Researcher: Which surface of the target does this minibinder cover?

Modeller: It lays a sheet of strands across a helix and the following loop of threonylcarbamoyl-AMP synthase from Gammaproteobacteria, and also reaches a second helix. The structures and outcomes here all come from computation, not from experiment.

Researcher: The target sequence is: MARLTRDVQHAAAMIRGGGLVAYPTEAVFGLGCDPRNELAVHRLLTAKHRLPDKGLILIAADFSQLAPFLRPVEATLQARAMATWPGPVTWLWPCRPDVPRWLTGDRDVLAVRMTDHPLAADLCHQAGRALVSTSANRSGEPPARDAHTVQQTLGKLLDTILEGDTGGRDKPSEIRDLVTGDIVRDG

The starting binder, 69 residues long, is: MKKEFLEFVKKVAKELKEKAIKEGKDYYRVKIPVKEGESFILKKEDYEAHIFYNKDENGNPYVIIIVVL

Predicted structure:
Amino acid sequence: MARLTRDVQHAAAMIRGGGLVAYPTEAVFGLGCDPRNELAVHRLLTAKHRLPDKGLILIAADFSQLAPFLRPVEATLQARAMATWPGPVTWLWPCRPDVPRWLTGDRDVLAVRMTDHPLAADLCHQAGRALVSTSANRSGEPPARDAHTVQQTLGKLLDTILEGDTGGRDKPSEIRDLVTGDIVRDG
Amino acid sequence: MKKEFLEFVKKVAKELKEKAIKEGKDYYRVKIPVKEGESFILKKEDYEAHIFYNKDENGNPYVIIIVVL
Repeated sequence: MARLTRDVQHAAAMIRGGGLVAYPTEAVFGLGCDPRNELAVHRLLTAKHRLPDKGLILIAADFSQLAPFLRPVEATLQARAMATWPGPVTWLWPCRPDVPRWLTGDRDVLAVRMTDHPLAADLCHQAGRALVSTSANRSGEPPARDAHTVQQTLGKLLDTILEGDTGGRDKPSEIRDLVTGDIVRDG
Repeated sequence: MKKEFLEFVKKVAKELKEKAIKEGKDYYRVKIPVKEGESFILKKEDYEAHIFYNKDENGNPYVIIIVVL
């Protein structure tokens, strides 16, 4: 079973050590880990019962945590993304060539968001890095909206569950392609 | 999927299951070079094995196998 805690510093240390942490987000509980830790990401996919055929979303507290993954874009595109952040828009952003395939799948873009959820943002800040973020449920099952549901469904596969309230949003983030402007998922 | 790859994965998964039980862990994992492979989930009565096929930056193929009890 995972450790339940309200201690953001403990959860952040778990992220840095390659652990899996569940935490509240804008709509549902998210499941996250260090995006550069190959084994942590694959544990996360295992917990989700998911194959690595799609890319993963990164969330961050500020752009500096995302920038190491991202190709620079024209100032107008940069401003377009920044105008939606912090907020519920995930952008598919051209990624640097050294970004691992476990984050991008078969694409050359990375899904990124600057979260406005206070606890999720604090976790990113204290971990000193962007985090993988996906819903805290096995693929095809309903998402979890409280820590006890996460413990009951995924707890043996996680290290820590950060307790807190979700942000009250009823829909997942919108996903848009930054370069083309295409809406990939409605928010 | 090639029969030789599947037999290799089954053997490794069983060894990882036995290690997880012996060490009192809920899961065990390994990263192994291979000539070829694919990603899939292998369900057994008492454990699951998750196989992730990848290539490194030099194009060298490998698998990560994670067993969950």

What does S39H do, in a binder loop?

Modeller: It is predicted to be helpful, and is carried forward. Ser39 only grazes the target's Leu51 and Pro52, whereas histidine rests against both, probably because its ring reaches farther. Elsewhere, binder Asp26 meets target Lys156, and binder Arg29 comes near another positive charge, target Arg43.

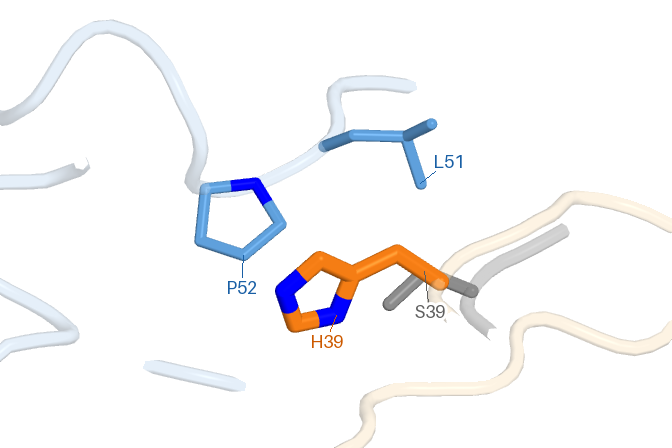
S39H beside target Leu51 and Pro52, with the old side chain gray, the new one orange and target residues blue. Each close-up shows one of several predicted models, with close polar atoms joined by dashes; the text follows the consensus of the predictions, so the two can differ.

Researcher: And H50F, on the third strand?

Modeller: Predicted binding is stronger, making S39H/H50F the best design so far. Both rings lie against the target's Thr46 and His49. With the partners unchanged, the inference is that a less polar ring suits this patch.

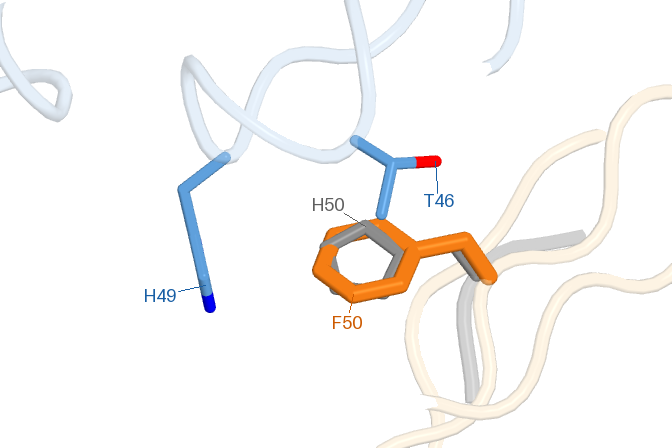
H50F with target Thr46 and His49.

Researcher: What about F52Y, on the same strand?

Modeller: This mutant is far inferior by the score. Phe52 nestles among the target's His42, Leu45 and Pro52. Tyrosine hydrogen-bonds to the side chain and backbone of target Thr46, but leaves Leu45, and the binder shifts. Binder Ile41 loses target Leu51, and binder Leu69 loses its backbone hydrogen bond to target Lys156. Accommodating the hydroxyl seems costly in this design.

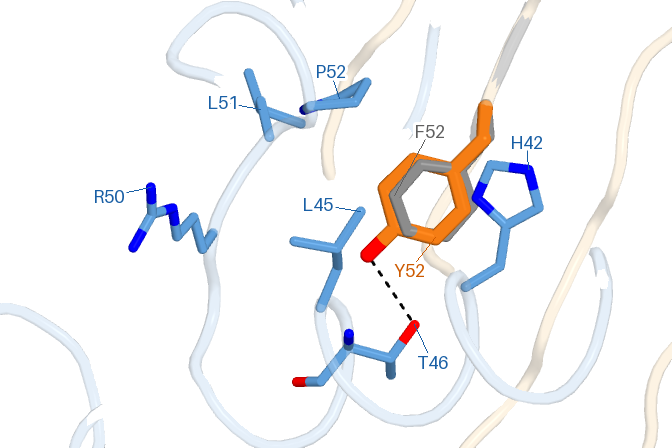
F52Y among target His42, Leu45, Thr46 and Pro52.

Researcher: How does F50V/F52L fare?

Modeller: It is far less likely to bind, by the model. The rings that covered the target's His42, Leu45, Thr46, His49 and Pro52 become smaller aliphatic groups, and no reliable placement emerges. Lost packing is plausible, though neither mutation can be blamed alone.

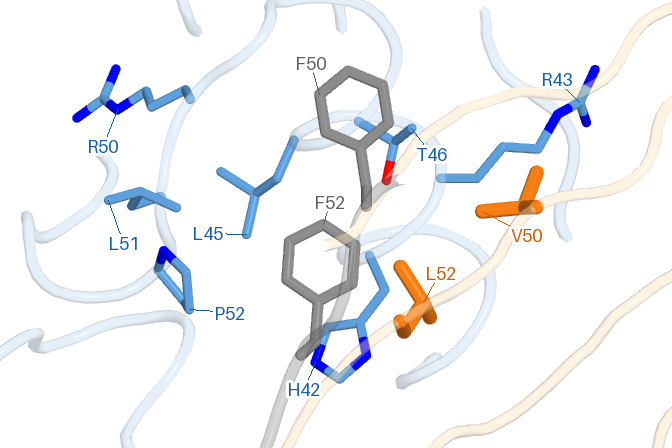
F50V/F52L near target His42, Leu45, Thr46 and Pro52.

Researcher: And F52D?

Modeller: Predicted binding is much weaker, with no dependable bound arrangement. Aspartate would bury a charge where the ring met the target's nonpolar Leu45 and Pro52, which probably costs too much.

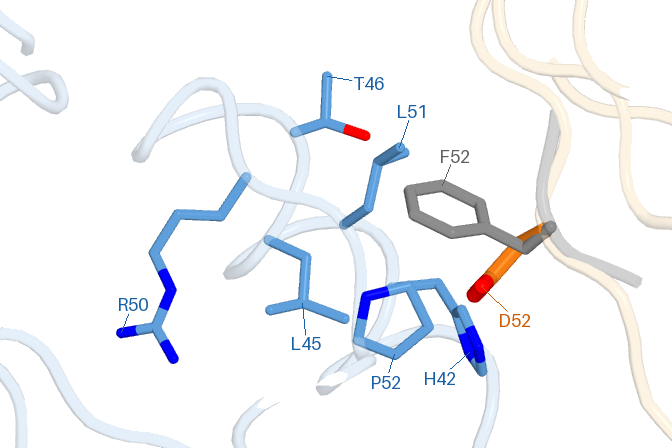
F52D laid onto the earlier design's pose, near target His42, Leu45 and Pro52.

Researcher: What happens with I41V, on the second strand?

Modeller: It is predicted to be harmful. Ile41 touches the target's His49 and Leu51, while valine, a carbon smaller, keeps only Leu51. Binder Glu48 gains packing against His49, apparently without making up for the lost reach.

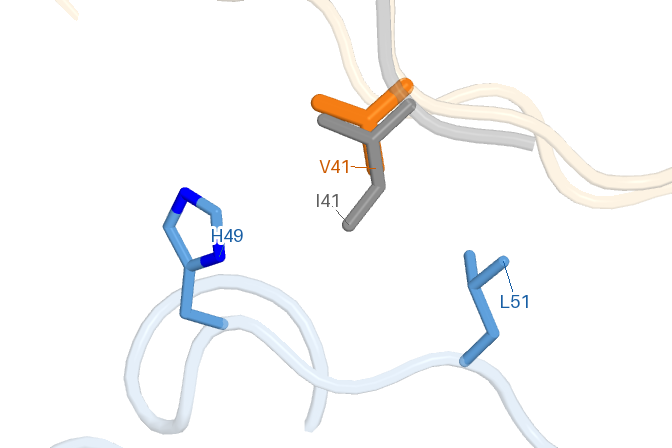
I41V with target His49 and Leu51.

Researcher: What about Y27Q/E48N, on the first and third strands?

Modeller: The pair is far inferior by the score. Tyr27 lay against target Arg43 and hydrogen-bonded to it, while Glu48 made a hydrogen bond to target His49 and a salt bridge to target Arg138. The mutant cannot be placed with confidence. Losing the ring, the charge or both could explain that.

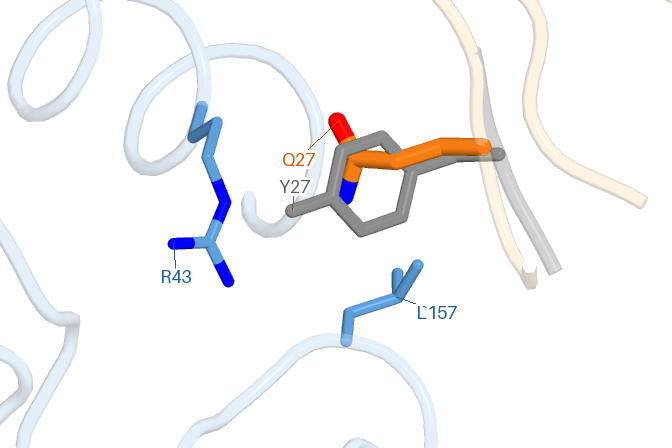
Y27Q laid onto the earlier design's pose, beside target Arg43 and Leu157.

Researcher: And F40A, on the second strand?

Modeller: By the model, binding becomes far less likely, and the complex is uncertain. Phe40 hardly brushes target Leu51, so its contacts do not explain this. The ring may support the binder's own fold.

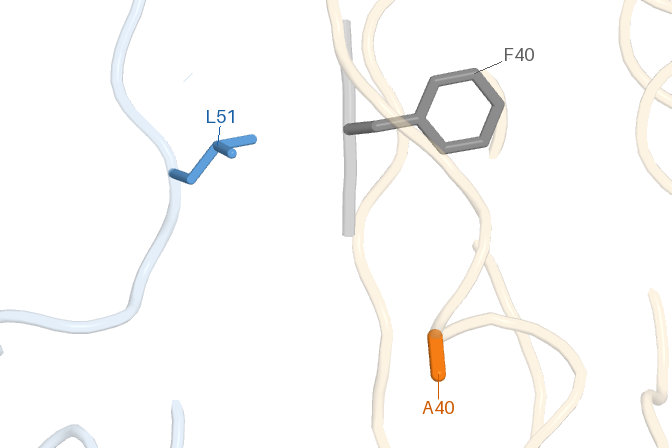
F40A laid onto the earlier design's pose, near target Leu51.

Researcher: What does K31D do, on the first strand?

Modeller: It is predicted to be very harmful. Lys31 formed a salt bridge with target Glu38, and the mutant finds no convincing position. Aspartate would face that glutamate with a like charge, so repulsion is a likely cause.

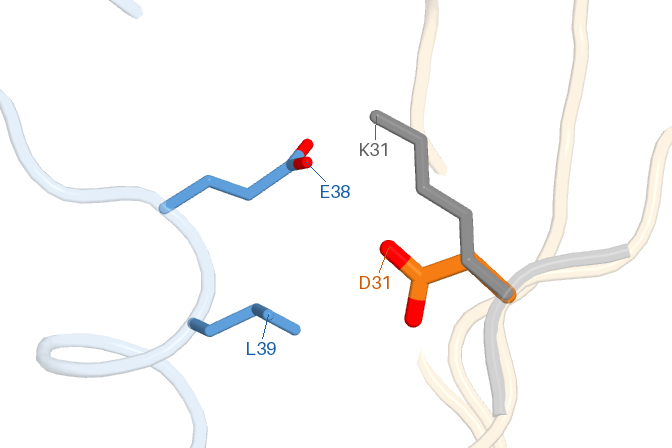
K31D laid onto the earlier design's pose, beside target Glu38 and Leu39.

Researcher: How about R29H/F52Y?

Modeller: Predicted binding is much stronger, and both mutations join the best design so far. On the first strand, His29 touches target Leu39 as arginine did, but presumably eases repulsion from target Arg43. Tyr52 now keeps the target's His42, Leu45 and Pro52, adding hydrogen bonds to Thr46 and to the backbones of His42 and Thr46. Binder Ile64 loses target Leu39. Since F52Y alone was harmful, its effect appears to depend on position 29.

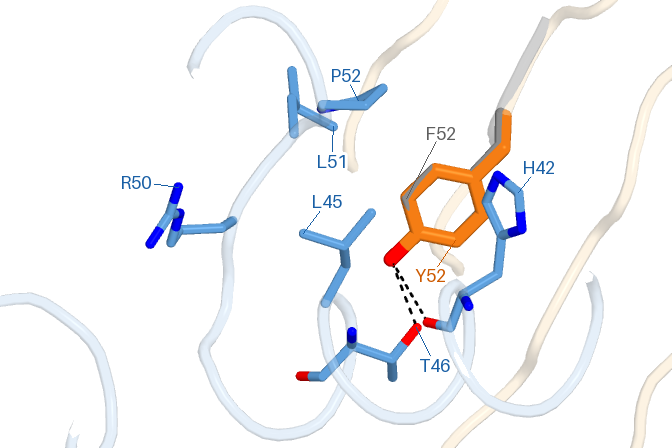
F52Y, from R29H/F52Y, among target His42, Leu45, Thr46 and Pro52.

Researcher: And N54Y, on the third strand?

Modeller: It is predicted to be harmless, but brings no clear gain and is not kept. Asn54 skims the target's Glu38, His42 and Trp102. Tyrosine settles against the latter two and hydrogen-bonds to His42. However, binder Tyr52 loses its bond to that residue's backbone and binder Tyr27 leaves target Leu157, so gains and losses may cancel.

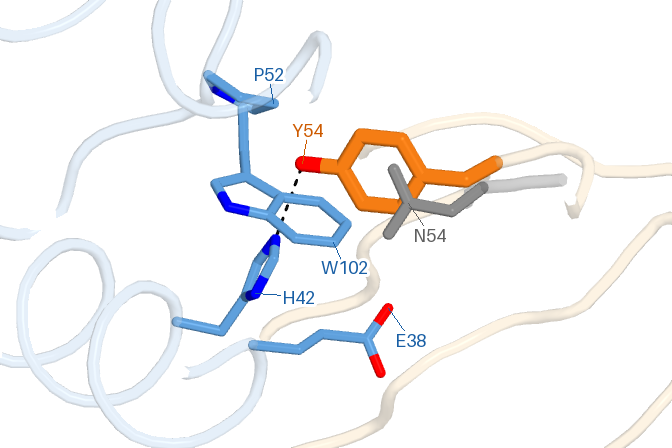
N54Y with target Glu38, His42, Pro52 and Trp102.

Researcher: What about Y52W?

Modeller: That mutant is far less likely to bind, by the model, and has no trustworthy pose. Tryptophan lacks the hydroxyl, and its double ring is probably too bulky for the space tyrosine fills among the target's His42, Leu45 and Pro52.

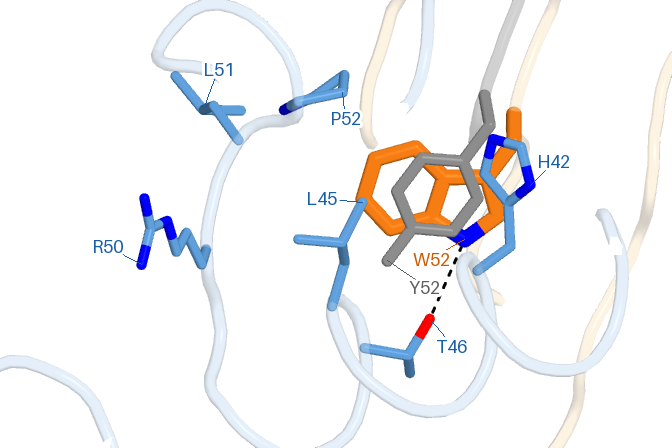
Y52W laid onto the earlier design's pose, near target His42, Leu45, Thr46 and Pro52.

Researcher: And the reversal, Y52F?

Modeller: Predicted binding is about the same, so Tyr52 stays. Phenylalanine keeps the packing on the target's His42, Leu45 and Pro52 without the hydrogen bonds, while binder Tyr27 and Ile66 lose target Leu157 and Thr46, respectively. The hydroxyl thus seems dispensable, which points to R29H as the main source of the pair's gain.

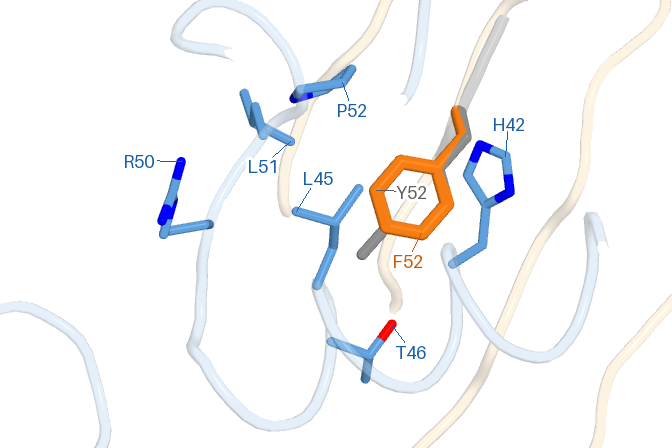
Y52F among target His42, Leu45, Thr46 and Pro52.

Researcher: What does D26N do, in a binder loop?

Modeller: It is roughly level by the score, and Asp26 remains. Aspartate leans on target Lys156, whereas asparagine hydrogen-bonds to its backbone. Binder Tyr27 loses target Leu157 and binder Ile41 loses target His49, perhaps offsetting the new bond.

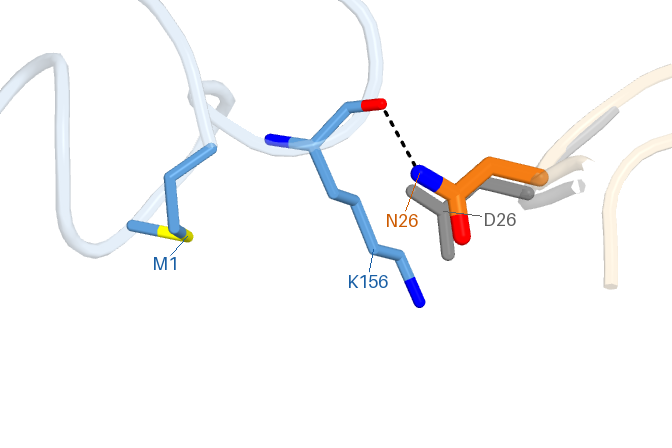
D26N with target Met1 and Lys156.

Researcher: How does I51M fare, on the third strand?

Modeller: Predicted binding is weaker. Binder Ile51 scarcely reaches target Leu51, and methionine makes no consistent contact. Binder Glu48 gains packing on target His49, while binder Tyr27 loses target Leu157. These changes explain little, though the branched isoleucine may support the strand better.

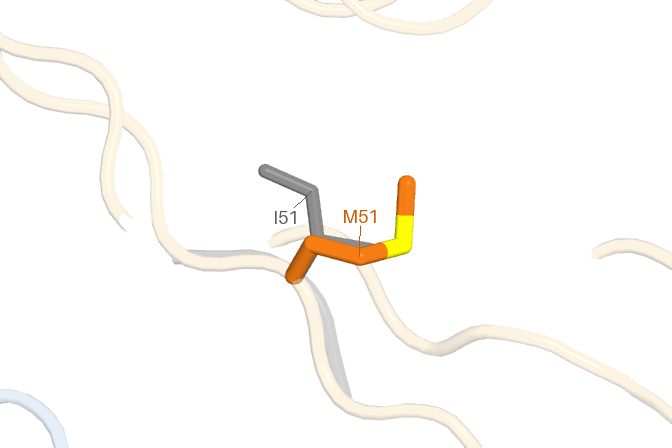
I51M, with no target residue close enough to be drawn.

Researcher: And K31W?

Modeller: It is predicted to be harmless, without improving on the best design so far. Tryptophan trades the salt bridge for packing against the target's Glu38 and Leu39, and binder Asn54 gains a hydrogen bond to Glu38. The salt bridge therefore looks replaceable, even though aspartate is not tolerated here.

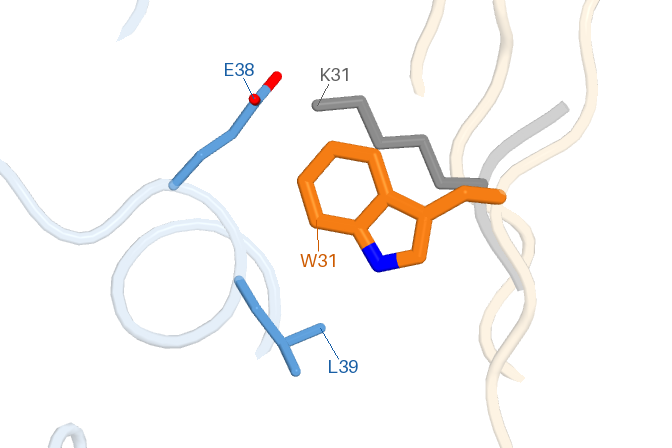
K31W beside target Glu38 and Leu39.

Researcher: Which design is best overall?

Modeller: The one carrying R29H/S39H/H50F/F52Y, which has a confidently predicted interface and is far superior to the start by the score. Its sequence is: MKKEFLEFVKKVAKELKEKAIKEGKDYYHVKIPVKEGEHFILKKEDYEAFIYYNKDENGNPYVIIIVVL

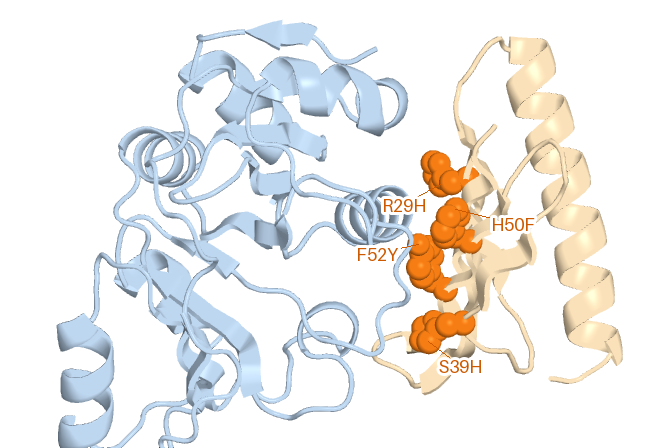
The whole final complex, with the target pale blue, the binder pale orange and the side chains that differ from the start as orange spheres.

Researcher: What does this target want from a binder?

Modeller: The predictions favor an aromatic center, with Phe50 against the target's Thr46 and His49, and phenylalanine or tyrosine at binder position 52 among the target's His42, Leu45 and Pro52. Tyrosine works alongside His29 but not Arg29, and histidine is preferred at 29 with either ring, probably because target Arg43 is close. His39 and Ile41 supply the reach to cover the target's loop, and position 31 accepts lysine or tryptophan opposite target Glu38.

They also favor keeping binder Tyr27 and Glu48, assessed only as a pair, and Phe40 and Ile51, which may support the fold. They argue against aspartate at 31 or 52, tryptophan at 52, and shrinking both central rings together. Extra hydrogen bonds alone bring no clear predicted gain.